# Mutational series of a nanobody against a Methanoregula primase-domain protein

The starting design was a 115-residue nanobody (VHH), modelled with all three complementarity-determining regions (CDRs) against a largely helical surface of its target, a DNA primase/nucleoside triphosphatase C-terminal domain-containing protein from Methanoregula.

Target sequence, possibly a single domain of the protein: MRLSAMYPLDIIQEQEKRIQSLEKELTELRQGLAAVHDYFLQIRAQADEQSISAEINLGIVRPLKEDDAEFEGIWDFHEKMLVSDPKGTVPLDIMYDTYAQFCRKSNKKPVDKDAFEYLLPQMENPRPVVFRGKWQGCRFR

Starting design: QLQLVESGGGLVQAGGSMRLSCAASRNSFPLWMGWHRQAPGKQRELVAKIFIDFGRYADSVKGRFTISRDNTKNTVYLQMNSLKVEDTAVYYCAAKESASGPPYWGQGTQVTVSS

A model of the two together, with the target as the first chain:
């Protein structure tokens, strides 16, 4: 028979079990999402290769569609322009416009707004997330 | 200091498959990781790279090789299918900790494809 007088300790232990279970579920979901995303990237890479091959066969000479500079711009912006601030917020349009200006000053092509919103939350220190029309968890340096 | 440890290399017959692994020794997993290779008498060349979850491949390996990462294990993988004798090389893992900084290199792992 368990002692009812120990309710606060039992509650803490039960909450710890719930936290551990949720952490395991989050890990599994993240891994599943990553696997789906990897599959999607493979399909996209195959489609891009077919498009490039068709252009070569028609005698069209084009530069590669994808460029490391594209990802370097958003990575460089994150490193140089953002700092962690748990209470900080930045409006969506101001963040993207500032990013786009940063890229132009660095002679780099910015990714589009949808790609920016996908990629930026994947980075850490800060890890910005969109909530209620604003980027949360960061501020400009 | 970031340290990279490759594993999974060895001898395989042409047409076979092999998976290379590269574990990073740091708490945070680099956003950029890649695989390079160097055959005897040739310069080191990029094989595949991954930024976050976006992979890119050298033309010589497209459709045969797949790069992937497991952030929970701080590990990047190179799955190599339909191997050719020309794929024989020392394969090096690389990682970058910053957008403009130099890459860190592993010690390399030998892959030998026999006919």
């Amino acid at each position: 028979m368990r002692l009812s007088a120990m309710y606060p300790l039992d509650i803490i232990q039960e909450q710890e079990k719930r936290i551990q279970s949720l952490e395991k579920e989050l890990t599994e979901l993240r891994q599943g999402l990553a696997a789906v995303h990897d599959y999607f990237l493979q399909i996209r890479a195959q489609a891009d290769e077919q498009s490039i091959s068709a252009e070569i066969n028609l005698g069209i000479v084009r530069p590669l569609k994808e460029d490391d500079a594209e990802f370097e711009g958003i990575w460089d912006f994150h490193e140089k322009m953002l700092v962690s601030d748990p209470k900080g917020t930045v409006p969506l349009d101001i963040m993207y416009d500032t990013y786009a200006q940063f890229c132009r000053k660095s002679n780099k092509k910015p990714v589009d707004k949808d790609a920016f919103e996908y990629l930026l939350p994947q980075m850490e220190n800060p890890r910005p997330v969109v909530f209620r029309g604003k980027w949360q968890g960061c501020r400009f340096r | 200091q970031l340290q990279l440890v490759e594993s999974g290399g060895g001898l395989v017959q042409a047409g076979g498959s092999m998976r290379l692994s590269c574990a990073a020794s740091r708490n945070s997993f680099p956003l950029w990781m890649g695989w390079h290779r160097q055959a005897p008498g040739k310069q080191r060349e990029l094989v595949a790279k991954i930024f976050i979850d976006f992979g890119r491949y050298a033309d010589s390996v497209k459709g045969r090789f797949t790069i992937s990462r497991d952030n929970t294990k701080n590990t990047v993988y190179l799955q190599m299918n339909s191997l050719k004798v020309e794929d024989t090389a020392v394969y090096y893992c690389a990682a970058k900790e910053s957008a403009s900084g130099p890459p860190y290199w592993g010690q390399g792992t030998q892959v030998t494809v026999s006919s």

Residues are numbered sequentially along each chain, not by an antibody scheme, and all mutations are in the binder. All structures and binding effects were computed; no nanobody was made or assayed.

Binder L31 and W32 in CDR1, and K96 and A99 in CDR3, gathered around target W75. A99 also met target D76 and formed a backbone hydrogen bond to target E79. In CDR2, F51, I52 and F54 together covered target F71, W75, Y118, L119, Q122 and M123. Binder D53 hydrogen-bonded to target Y118, binder K49 formed a salt bridge with target D68, and framework K62 lay against target E49.

## 1. I52V/D53Q/R56K/A99P

With I52V/D53Q/R56K/A99P, predicted affinity was far lower than for the starting design. The mutant could not be placed reliably on the target. The replaced residues had supplied hydrogen bonds to target Y118 and E79 and packing against Q122 and M123, but the loss could not be assigned to any one mutation.

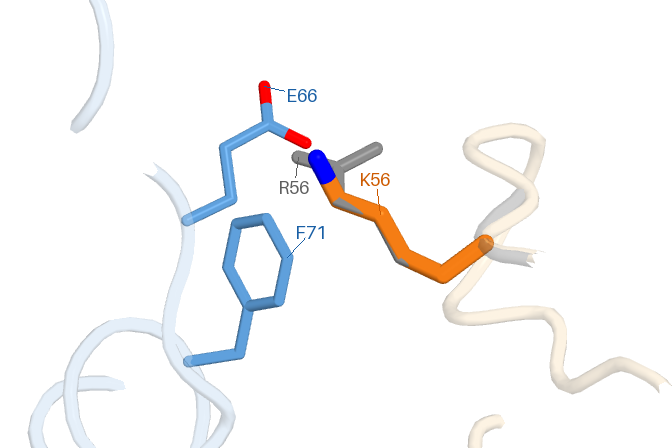
R56K near target E66 and F71, with the old side chain in gray, the new one in orange and target residues in blue. Throughout, dashed lines are the polar contacts of just the one model drawn; the discussion ignores those that don't recur across predictions.

## 2. K96F

K96F alone made predicted affinity fall steeply from that of the starting design. The lysine had rested against target W75, whereas the mutant had no dependable binding mode. Although aromatic rings can stack, a rigid phenyl group may have fitted poorly where a flexible, charged chain had been.

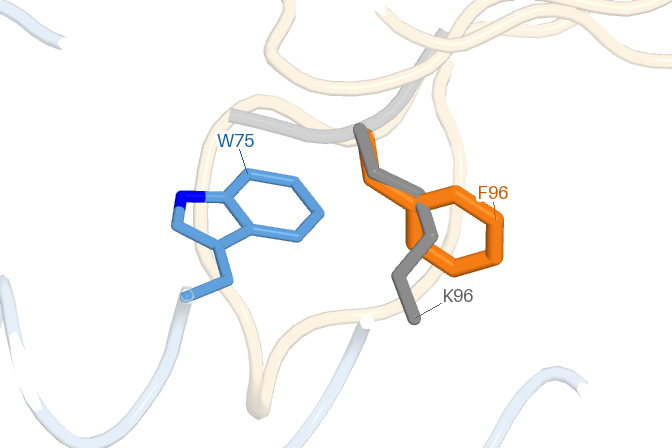
K96F beside target W75.

## 3. R56N/K96F/E97H/S98W

The modelled interface deteriorated greatly with R56N/K96F/E97H/S98W, and the starting design was retained. Binder R56 had only grazed target F71, as E97 and S98 had target W75 and E79. The new contacts were uncertain. K96F, already damaging alone, could have accounted for the result.

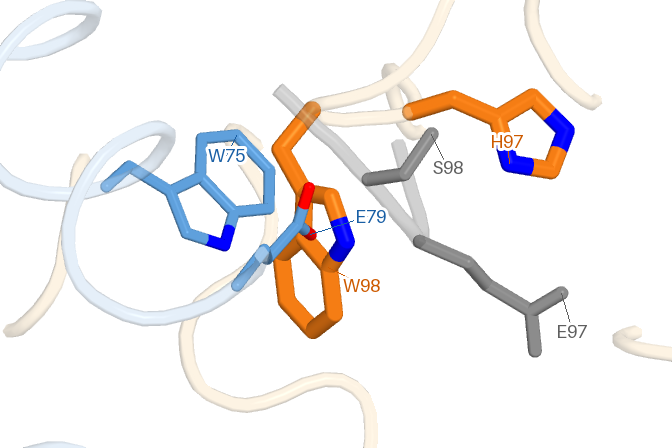
S98W and E97H near target W75 and E79.

## 4. F51L

F51L raised predicted affinity, and this mutant became the best design so far. In CDR2, the phenylalanine had contacted target F71, W75 and M123; the leucine met F71 and L119 in a shifted pose. Binder W32 gained packing against target F71 and E72 and a hydrogen bond to E72, while binder A99 lost its backbone bond to target E79. The smaller hydrophobic side chain may have let this binder settle more favorably.

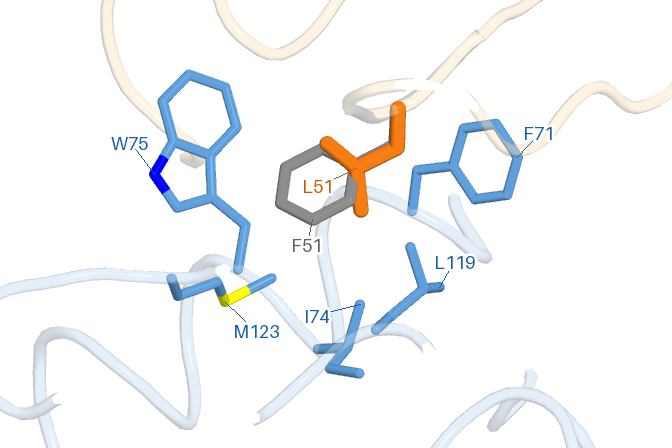
F51L among target F71, I74, W75, L119 and M123.

## 5. D53I

Adding D53I to the F51L design lowered predicted affinity sharply. The aspartate had lain against target Y118 and hydrogen-bonded to it. An isoleucine side chain cannot make that bond, which may explain why no convincing complex emerged.

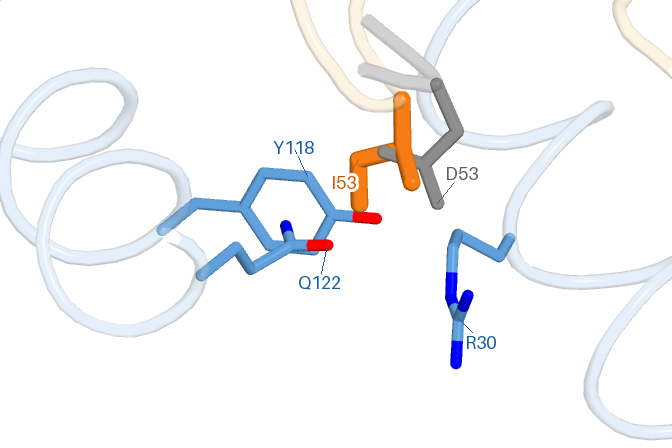
D53I with target R30, Y118 and Q122.

## 6. I50V

Predicted affinity was much lower with I50V than for the best design so far. This CDR2 isoleucine had only brushed target F71, and the mutant's position on the target was unresolved. So slight a contact did not explain the loss; I50 may instead have supported the loop's shape.

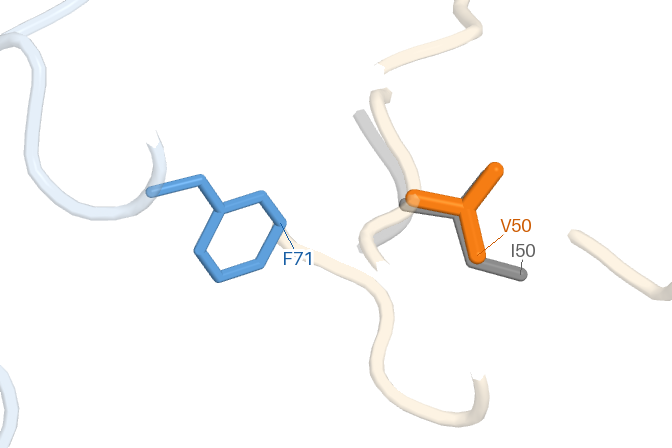
I50V near target F71.

## 7. R56N

With R56N, predicted affinity fell. In the F51L design, this CDR2 arginine formed a salt bridge with target E70 and leaned on F71. The asparagine instead hydrogen-bonded to the backbone of target D67, with the binder in a different orientation. A short, neutral amide apparently did not make up for the arginine's reach and charge.

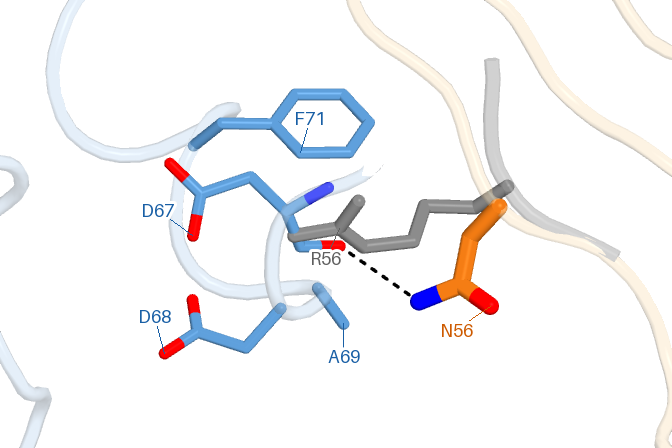
R56N with target D67, D68, A69 and F71.

## 8. W32I/L51F/R56K/A99P

W32I/L51F/R56K/A99P caused the modelled interface to deteriorate severely. The original residues had engaged target E70, F71, E72, W75, D76 and L119, and no trustworthy arrangement was found for their replacements. With all three CDRs altered together, the individual effects could not be separated.

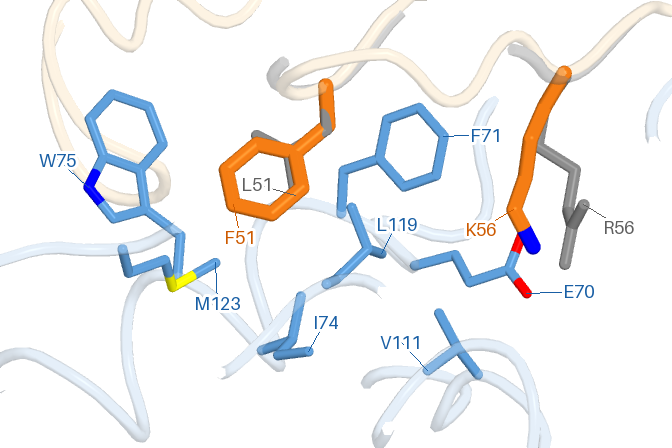
R56K and L51F amid target residues including E70, F71, W75 and L119.

## 9. D53T

D53T gave far lower predicted affinity than the F51L design. The aspartate's contact with target Y118 gave way to an ill-defined complex. Threonine can form hydrogen bonds, so polarity alone seemed insufficient; the charge or geometry of the carboxylate probably mattered.

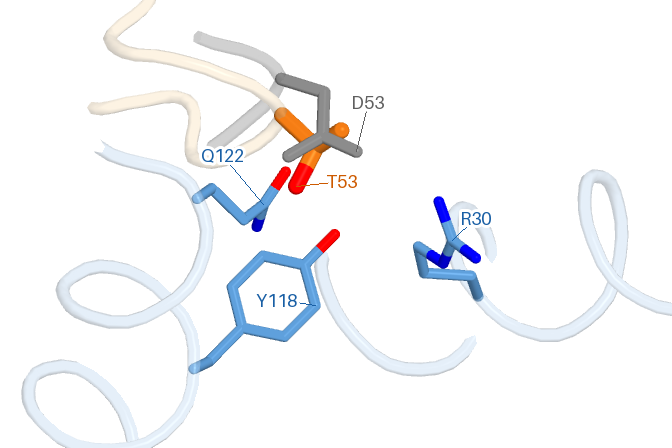
D53T near target R30, Y118 and Q122.

## 10. S98I

A large fall in predicted affinity followed S98I. The CDR3 serine had made only glancing contact with target W75; the isoleucine made no persistent target contact, and the binder shifted. These contacts offered no clear reason for the size of the loss.

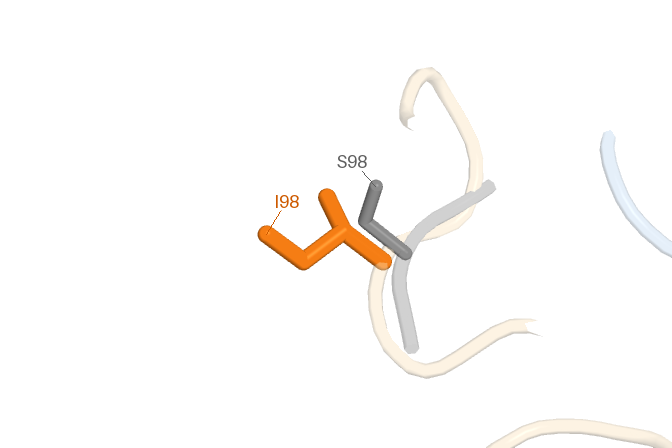
S98I, with no target residue close enough to be drawn.

## 11. W32S/I52E/R56F/E97P

For W32S/I52E/R56F/E97P, predicted affinity was far below that of the best design so far. The binding geometry was indeterminate. The mutations removed the indole that had covered target F71, E72 and W75, the aliphatic group beside target Q122 and the charge paired with target E70. Any of these, or the proline in CDR3, could have contributed.

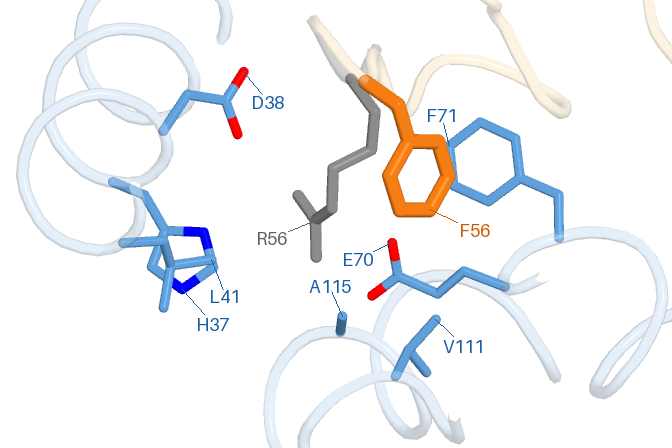
R56F with target residues including E70, F71, V111 and A115.

## 12. I52L/R56K/Y57H/S98G

The modelled interface deteriorated markedly under I52L/R56K/Y57H/S98G. Beforehand, binder I52 had met target Q122 and binder R56 had engaged target E70 and F71, while binder Y57 and S98 made little or no contact. The mutant could not be positioned with confidence, despite keeping a hydrophobic residue at 52 and a positive charge at 56. No single cause was identifiable.

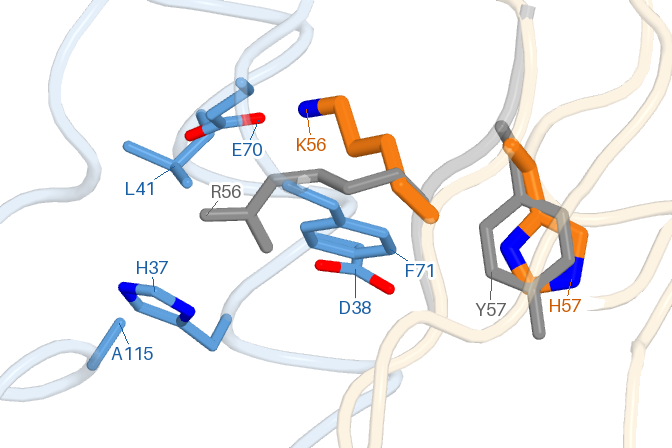
R56K and Y57H near target H37, D38, L41, E70, F71 and A115.

## 13. W32L/L51S/A58Y/A99Y

Predicted affinity dropped steeply with W32L/L51S/A58Y/A99Y. No reliable complex was obtained. Serine removed the hydrophobic side chain facing target F71 and L119, and tyrosine added bulk at position 99, beside target W75 and D76. Either change might have been costly, but neither was separated from W32L or from the mutation of A58, which had no lasting target contact.

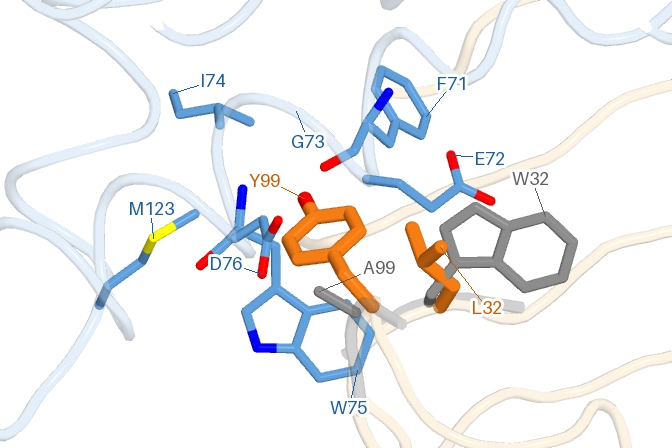
A99Y and W32L with target residues including F71, E72, W75 and D76.

## 14. K96V

K96V left predicted affinity much lower, and F51L remained the only mutation carried forward. In that design, K96 lay along target E72 and W75 and formed a salt bridge with E72. The valine mutant found no well-defined orientation. Together with K96F, this suggested a preference for a long, positively charged side chain here.

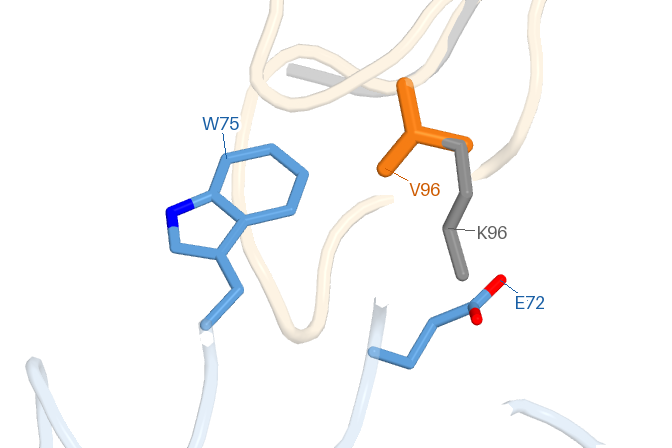
K96V beside target E72 and W75.

## 15. W32L

Predicted affinity rose with W32L, making W32L/F51L the best design so far. Like the tryptophan, the CDR1 leucine contacted target F71, E72 and W75, although it could not hydrogen-bond to E72. The pose shifted, and binder K96 lost its contact with target W75. The hydrogen bond was apparently dispensable; a compact side chain may have fitted better, but the contacts alone did not explain the gain.

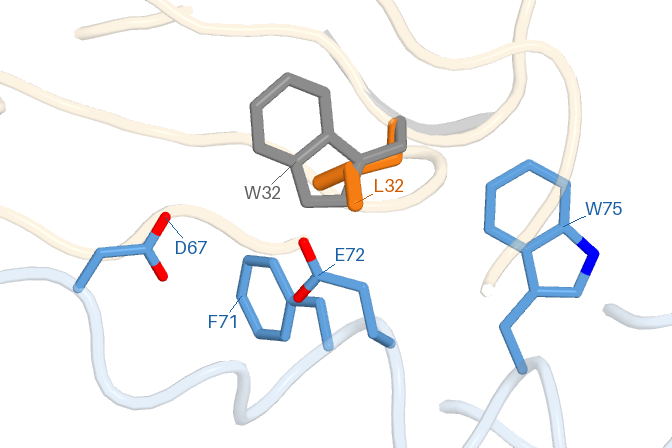
W32L among target D67, F71, E72 and W75.

## 16. L31K/L51F/F54Y/A99P

With L31K/L51F/F54Y/A99P, the modelled interface improved over that of W32L/F51L, and all four mutations were carried forward. The restored F51 kept the leucine's contacts with target F71 and L119 and added I74, W75 and M123. Binder P99 extended the alanine's footprint on target W75 and D76 to E72 and E79. Binder K31 still met target W75, and Y54 retained target F71, A115, Y118 and L119. As the pose shifted, framework H36 reached target L64. Broader packing plausibly helped, although no mutation could be credited individually.

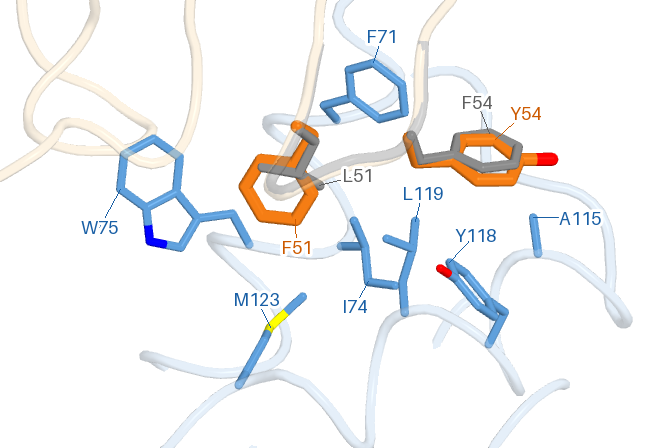
L51F and F54Y against target F71, I74, W75, A115, Y118, L119 and M123.

## 17. D53P

Introducing D53P into the new best design made predicted affinity fall sharply. Proline still touched target Y118 but lacked the hydrogen bond. The binder moved, separating its H36 from target L64 and its F51 from target I74. The result again pointed to the carboxylate, though proline may also have strained CDR2.

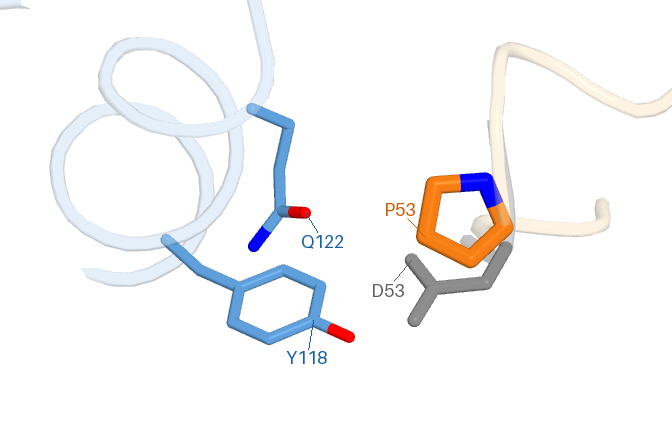
D53P beside target Y118 and Q122.

## 18. I52V

Predicted affinity was lower with I52V than for the best design so far. Valine preserved the contact with target Q122, but the pose shifted and binder H36 no longer reached target L64. Isoleucine's extra carbon may have helped to seat the binder.

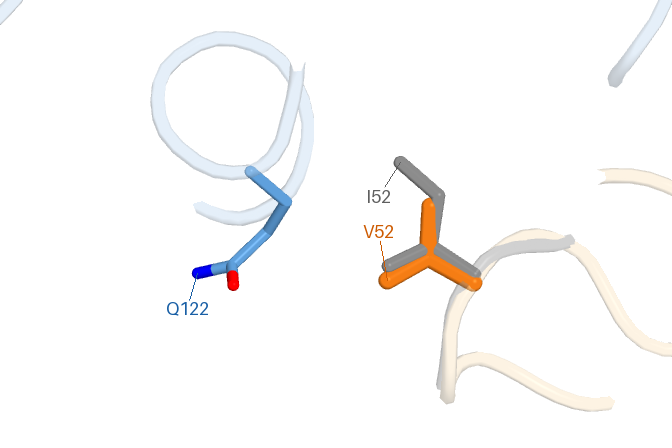
I52V next to target Q122.

## Final design and target preferences

Mutant 16 was the best design overall, differing from the start by L31K/W32L/F54Y/A99P. Its predicted affinity was far higher than that of the starting design, and its interface was modelled with confidence.

Final design: QLQLVESGGGLVQAGGSMRLSCAASRNSFPKLMGWHRQAPGKQRELVAKIFIDYGRYADSVKGRFTISRDNTKNTVYLQMNSLKVEDTAVYYCAAKESPSGPPYWGQGTQVTVSS

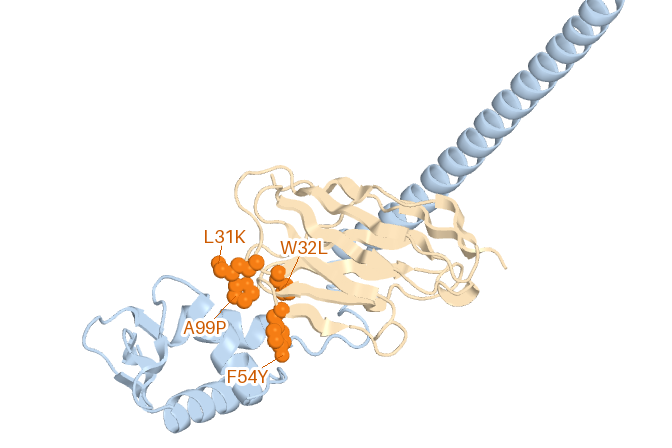
The final complex, with the target in pale blue, the binder in pale orange and side chains that differ from the start as orange spheres.

The predictions favored hydrophobic coverage of the target surface around F71, W75 and L119. Leucine at binder position 32, phenylalanine at 51 and an aromatic residue at 54 supplied it, with K31 and P99 also against target W75 and isoleucine preferred to valine at 52. Position 51 appeared to depend on context: leucine was favored in the starting background, while phenylalanine belonged to the best combination.

Around this core, the models favored specific polar partners: aspartate at binder position 53 for target Y118, and long, positively charged side chains for the target's acidic residues. Binder K49 paired with target D67 and D68, R56 with target E70, and K96 with target E72, although K49 was never varied.

The predictions argued against replacing binder D53, putting neutral residues at 56 or 96, shortening I50 or placing isoleucine at 98. Positions 50 and 98 hardly contacted the target, so sparse contact was no assurance that a residue could be changed freely.